Q: The target is a GGDEF domain-containing protein from Bacillaceae, with the sequence MDNVLRRLKNIEKALNESTIVAVTDQHGVIQSVNDNFCKISKYNREELIGNTHKIVNSGLHHSEVFKDLWQTIHNGQVWRGEIRNRAKDGSYYWVDTTIVPFFNDGGELYQCIALHHDITARKEYEEIIKKLAFYDPLTALPNRNALSQWLDVDSGTNHPQFTVLFLDFDRFKAVNDEFDHHMGDIVLKKVSRRLKYCLGKADFISRLGWDEFIVIIRPK

The starting design is a 93-residue minibinder: SKVLEALDFILDVLEDIIEALREGRSLDRVIERYAGIEPSENPELVRIARRFLERAAEGGYDITAANLHIPGFSEDGSDRLPLDILDPRVRRN

This is the structural model for those sequences.
């Protein structure tokens, strides 16, 4: 008997070194959390206990994600997903979440254990890499790579019609030569803002280089 | 500044063209609106806008989903657009 208790305490200590842990009832009401949960969420334990995970809800995820979560655990299966939460101070953090359901002898759900791993840094690096690969750093417009990807999405048998405008501003070199590169940057940023403002949801704009833009218009 | 004012005018014309294309309208009304604008305080602006509209008109006005040639703004009038306007039935190289 004492050996079993010692093993359980050792497992709990090991989890507390690197894992964010919450224990809930069958309704998702938080019954306990470890120190890691309090640290990442920036809530005191007393603020968390008695609440559901809605207290850290960021609003990012569609309700169907949470419907799938509950359906999965009620079916006796482990649920896993990446969730963006909102800490007490309003900052966002990402967790790789595993939820393990527990059932009594009558087959009724009585407890869930949620195990989280902080993946915020990975998400931030992925966003930086995406911006470097697909976006122009001066204008924040999609670049040539993003244009190629956008065109590849429309590969079905029903070919929508669209109009392509290629824009090249002759006087741009003269602006840089006669004024300075700061004026050239101002011109490019203004073109970007004005054109993006007049485009609809189905349209596309890209900066291909220097003073070259492409606009794709889908008529309604 | 004079550069930014010229840019604003060119962008006004371009936005009208984009709106007409989205609605499937011809560019005739855009060309009429901006054609014949007399020089004012900035005759270079008027010249640029007139050339922009003339190059749009050379694209045939009968803009199907396939073809629009939008000129660049070169002082020597040599406007070469390296990109074909995409028809859904036309393949890129």

Where do they meet?

A: The binder's first helix lies along the target helix bearing Val187, Lys190, Arg194 and Cys198, while a binder strand and loop reach the target's sheet near Leu165. All structures and binding effects here come from prediction, not laboratory testing. Each step mutates the reference, meaning the best binder so far.

Q: True or false: compared with the reference, Phe73 to Asp changes binding very little.

A: True, as predicted. This loop residue trades packing on the target's Phe169 for a salt bridge and hydrogen bond with Arg171, and the pose shifts. The gain and loss may cancel.

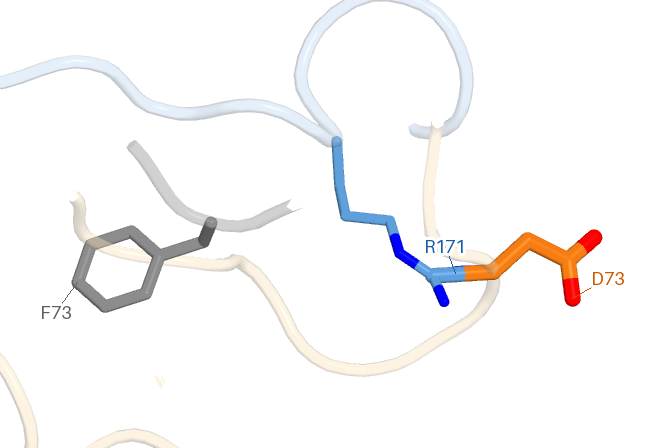
Phe73 to Asp near target Arg171, with the old binder overlaid on the new pose; old side chains are gray, new ones orange and target residues blue. In every panel, a dashed line is a polar contact in that particular model; a bond that most other predictions lack is treated as absent in the text.

Q: Claim: a variant with Val3 to Ile and Glu23 to Asp binds about as well as the reference. True or false?

A: True, in the model. Both lie in the first helix. Ile3 rests on the target's Phe179 as valine does, and Asp23, replacing a residue with no steady contact, only grazes the target's Lys220.

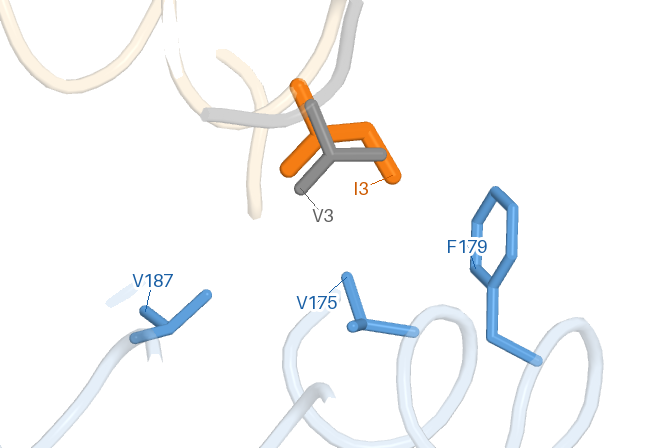
Val3 to Ile with target Val175, Phe179 and Val187.

Q: For Leu4 to Met, which way does binding move?

A: Neither way, by prediction. Leucine brushes the target's Met183, Ile186 and Val187; flexible methionine settles against Lys190 in a shifted pose, without evident benefit.

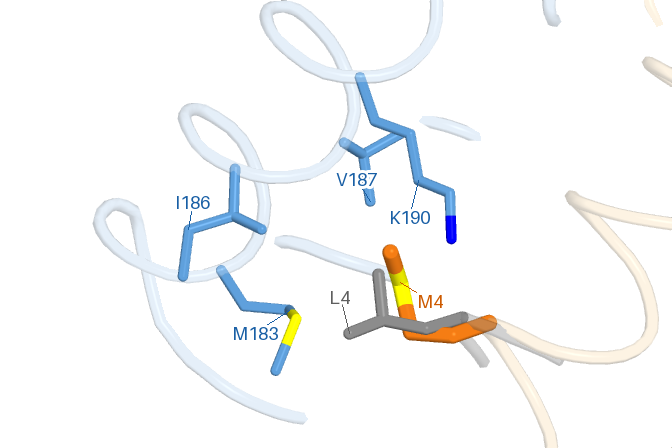
Leu4 to Met with target Met183, Ile186, Val187 and Lys190.

Q: Does Leu14 to Val improve complementarity?

A: No, predicted binding is about unchanged. Leucine packs against the target's Leu167 and Leu195, which shorter valine scarcely reaches. The pose shifts, and new backbone hydrogen bonds from the binder's strand to the target's Phe166 and Asp168 may compensate.

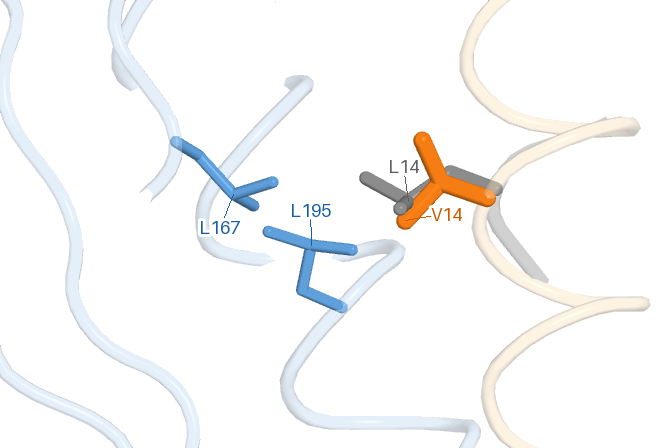
Leu14 to Val with target Leu167 and Leu195.

Q: Does binding get worse or better with Ile10 to Tyr and Leu11 to Val?

A: Worse, most likely, and the model cannot place the binder reliably. In the reference's first helix, Ile10 makes no steady contact, while Leu11 sits on the target's Val191 and Arg194. Added bulk or lost packing could be responsible.

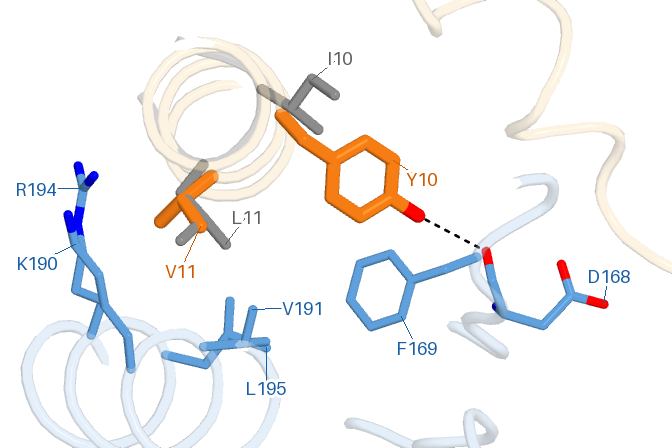
Leu11 to Val and Ile10 to Tyr with target Phe169, Val191, Arg194 and Leu195.

Q: With Ser1 to Leu and Asp12 to Ala, does the binder hold on as well as before?

A: No, it is predicted to hold less well, and its placement is uncertain. Ser1 only skims the target's Met183, whereas Asp12 forms a salt bridge with Arg194 that alanine cannot. That loss is a plausible cause, though neither mutation appears alone.

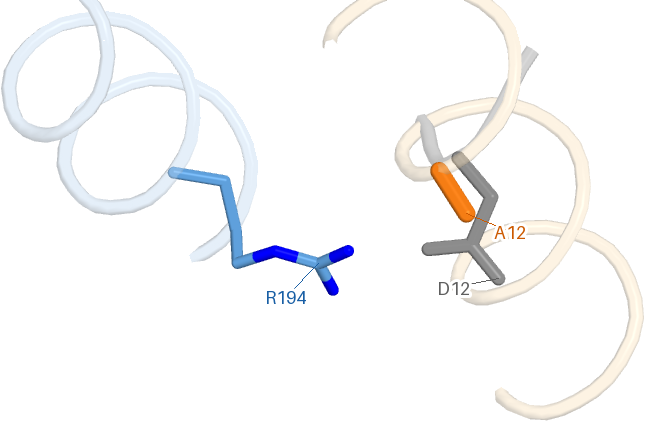
Asp12 to Ala with target Arg194.

Q: True or false: Phe73 to His with Ser74 to His changes binding very little.

A: True, the model says. The loop gives up packing on the target's Phe169 and Asp170, and neither histidine finds a lasting partner in the shifted pose. These loop contacts seem dispensable.

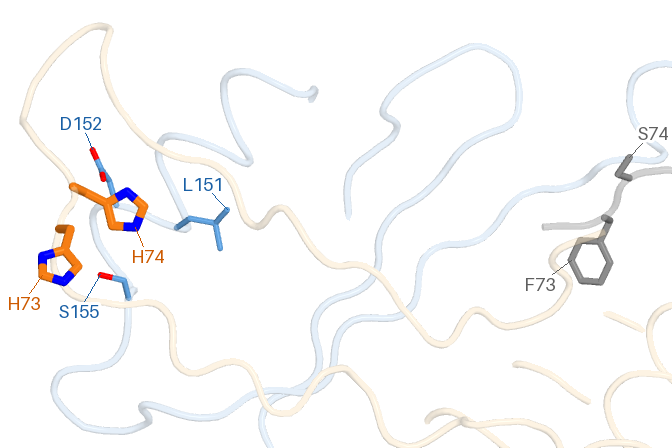
Phe73 to His and Ser74 to His near target Leu151, Asp152 and Ser155, with the old binder overlaid on the new pose.

Q: Claim: a variant with Glu15 to Arg and Leu86 to Asn binds about like the reference. True or false?

A: True, as computed. Position 15 still packs on the target's Cys198, but its salt bridge with Arg194 becomes a meeting of like charges. Loop position 86 has no steady contact either way. The pose shifts, and the contacts don't explain why the reversal is tolerated.

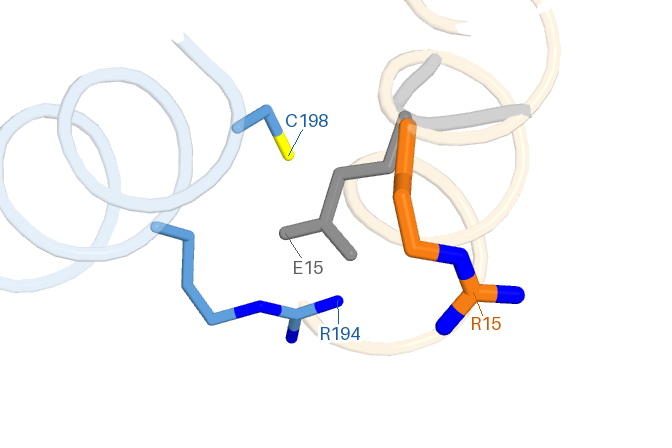
Glu15 to Arg with target Arg194 and Cys198.

Q: Which way does binding move with Arg22 to Ile and Leu83 to Phe?

A: No clear change is predicted. Arg22, in the first helix, hydrogen-bonds to the target's Cys198 backbone and pairs with Asp203. Isoleucine instead packs on Leu199, Asp203 and Ile217 in a shifted pose, perhaps a fair exchange. The binder's Phe83 only grazes the target's Phe166, where leucine packs.

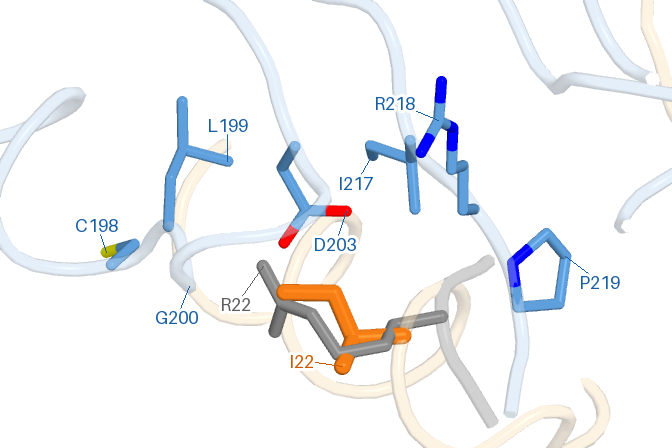
Arg22 to Ile with target Cys198, Leu199, Asp203 and Ile217.

Q: Does Glu44 to Arg improve complementarity?

A: Yes, predicted binding improves, and this becomes the reference. Neither residue at this third-helix position contacts the target steadily, though the pose shifts and the binder's Phe73 gains packing on the target's Arg171. The contacts leave the gain largely unexplained; positive charge may suit the target's acidic Asp168 and Glu212.

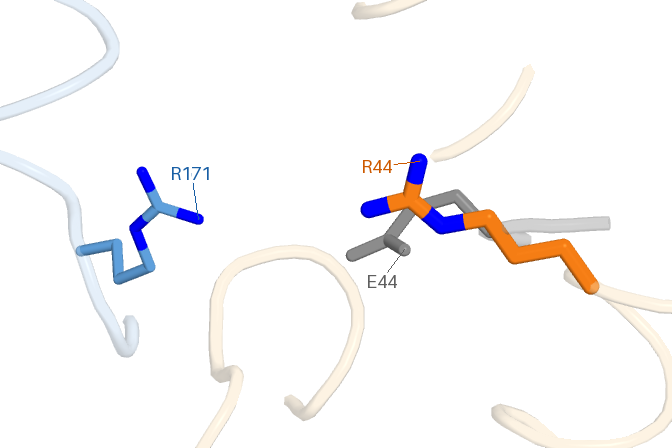
Glu44 to Arg with target Arg171.

Q: Is binding worse or better with Asp12 to Glu and Asp62 to Gly?

A: Worse, by prediction. Glu12 keeps the charge but loses the salt bridge with the target's Arg194, so length may matter. In the binder's strand, Gly62 loses aspartate's packing on the target's Gln161 and may loosen the backbone. Either could be the cause.

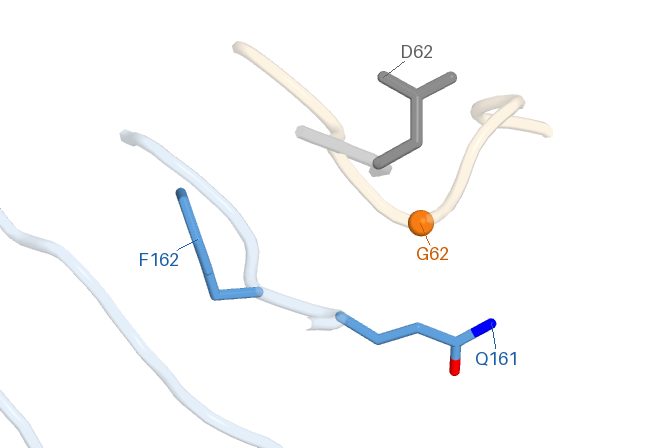
Asp62 to Gly with target Gln161 and Phe162.

Q: With Ile48 to Phe and Ala66 to Val, does the binder hold on as well as before?

A: Yes, and even better in the model, so both mutations join the reference. In the third helix, Ile48 has no steady contact, but phenylalanine reaches the target's Arg144, Leu147, Phe166 and Leu208. Val66, well suited to a strand, keeps the backbone hydrogen bonds to the target's Val164 and Phe166 and adds packing on Leu165. Both plausibly bury more nonpolar surface, but their shares are unknown.

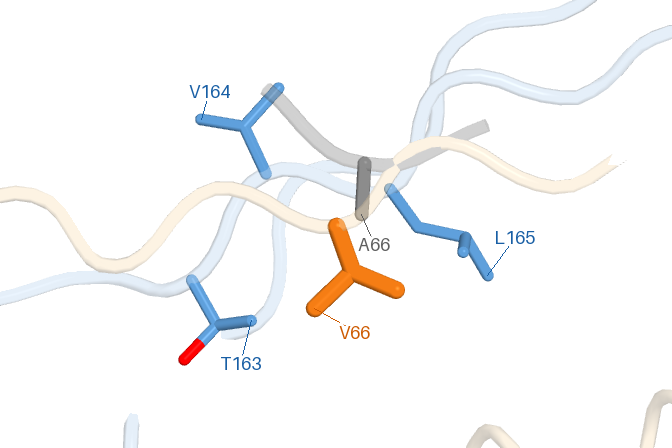
Ala66 to Val with target Thr163, Val164 and Leu165.

Q: True or false: Leu7 to Ile with Ser74 to Gly changes binding very little.

A: False; predicted binding deteriorates. Leu7 lies against the target's Val187, Lys190 and Val191, while isoleucine, branching nearer the backbone, keeps only Val187. Position 74 brushes the target's Arg171 either way. The binder's Asn42 also loses a hydrogen bond to the target's Glu212. Poorer fit at position 7 is plausible, but not isolated.

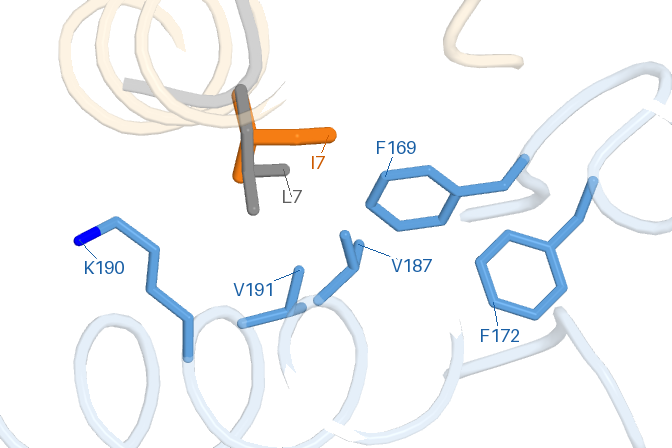
Leu7 to Ile with target Val187, Lys190 and Val191.

Q: Claim: the Ala56 to Val variant and the reference bind about equally. True or false?

A: False; it is predicted to bind far worse. Alanine, in the third helix, lightly touches the target's Leu151. Valine loses that contact, as do the binder's Arg55 and Tyr61, and Arg55 also loses its hydrogen bond to the target's Ser148. The branched side chain probably disturbs a snug fit.

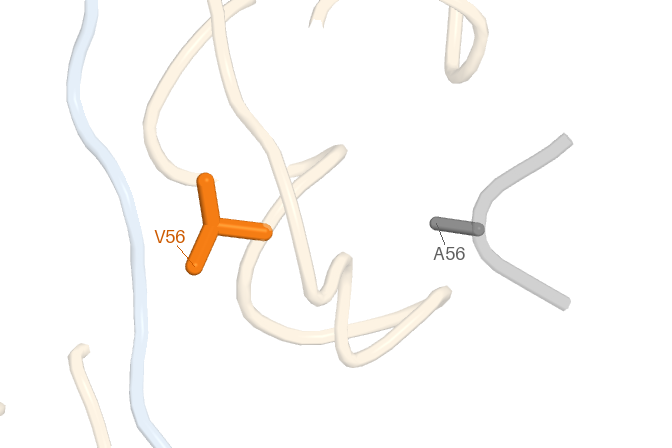
Ala56 to Val, with the old binder overlaid on the new pose and no target residue close enough to draw.

Q: For Gly59 to Lys, which way does binding move?

A: Upward, by prediction, making this the reference. Glycine offers no steady contact from the third helix, whereas lysine lays its chain on the target's Leu151 and forms a salt bridge with Asp152, apparently suiting both a greasy and an acidic neighbor. The binder's Arg44 also gains packing on the target's Glu212.

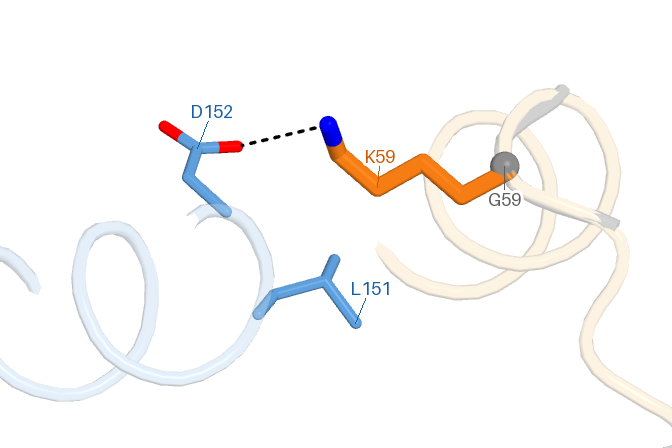
Gly59 to Lys with target Leu151 and Asp152.

Q: Does Asp87 to Glu improve complementarity?

A: No, predicted binding stays about level, so the reference stands. Neither acid at this loop position contacts the target steadily.

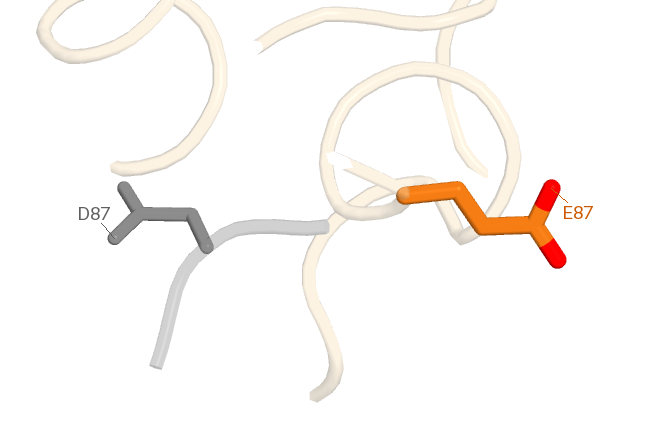
Asp87 to Glu, with the old binder overlaid on the new pose and no target residue close enough to draw.

Q: Which design is best overall?

A: The one carrying Glu44 to Arg, Ile48 to Phe, Ala66 to Val and Gly59 to Lys. It is predicted to bind far better than the start, with a confidently modelled interface. Its sequence is SKVLEALDFILDVLEDIIEALREGRSLDRVIERYAGIEPSENPRLVRFARRFLERAAEKGYDITAVNLHIPGFSEDGSDRLPLDILDPRVRRN

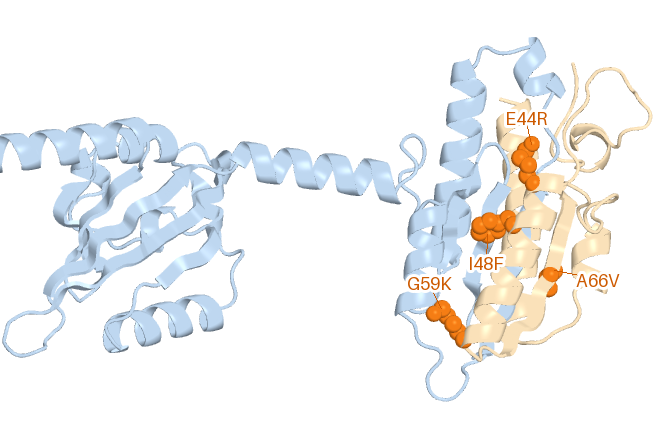
The final complex, with the target pale blue, the binder pale orange and side chains that differ from the start as orange spheres.

Q: What does this target want from a binder?

A: The predictions favor a grip on both sides of the target's sheet edge. On one side, the binder's Leu7 and Leu11 cover the target's Val187 and Val191, with Asp8 and Asp12 meeting its Lys190 and Arg194. In the middle, a binder strand including Asp62 and Val66 pairs with the target's backbone from Phe162 to Asp168. On the other side, the binder's aromatic Phe48 and Phe52 cover the target's Leu147 and Phe166, while positive Arg44 and Lys59 pair with its Glu212 and Asp152.

They also favor small alanine at binder position 56, where valine is costly. Replacing Leu7, Leu11, Asp12 or Asp62 looks risky, though that evidence comes only from paired mutations.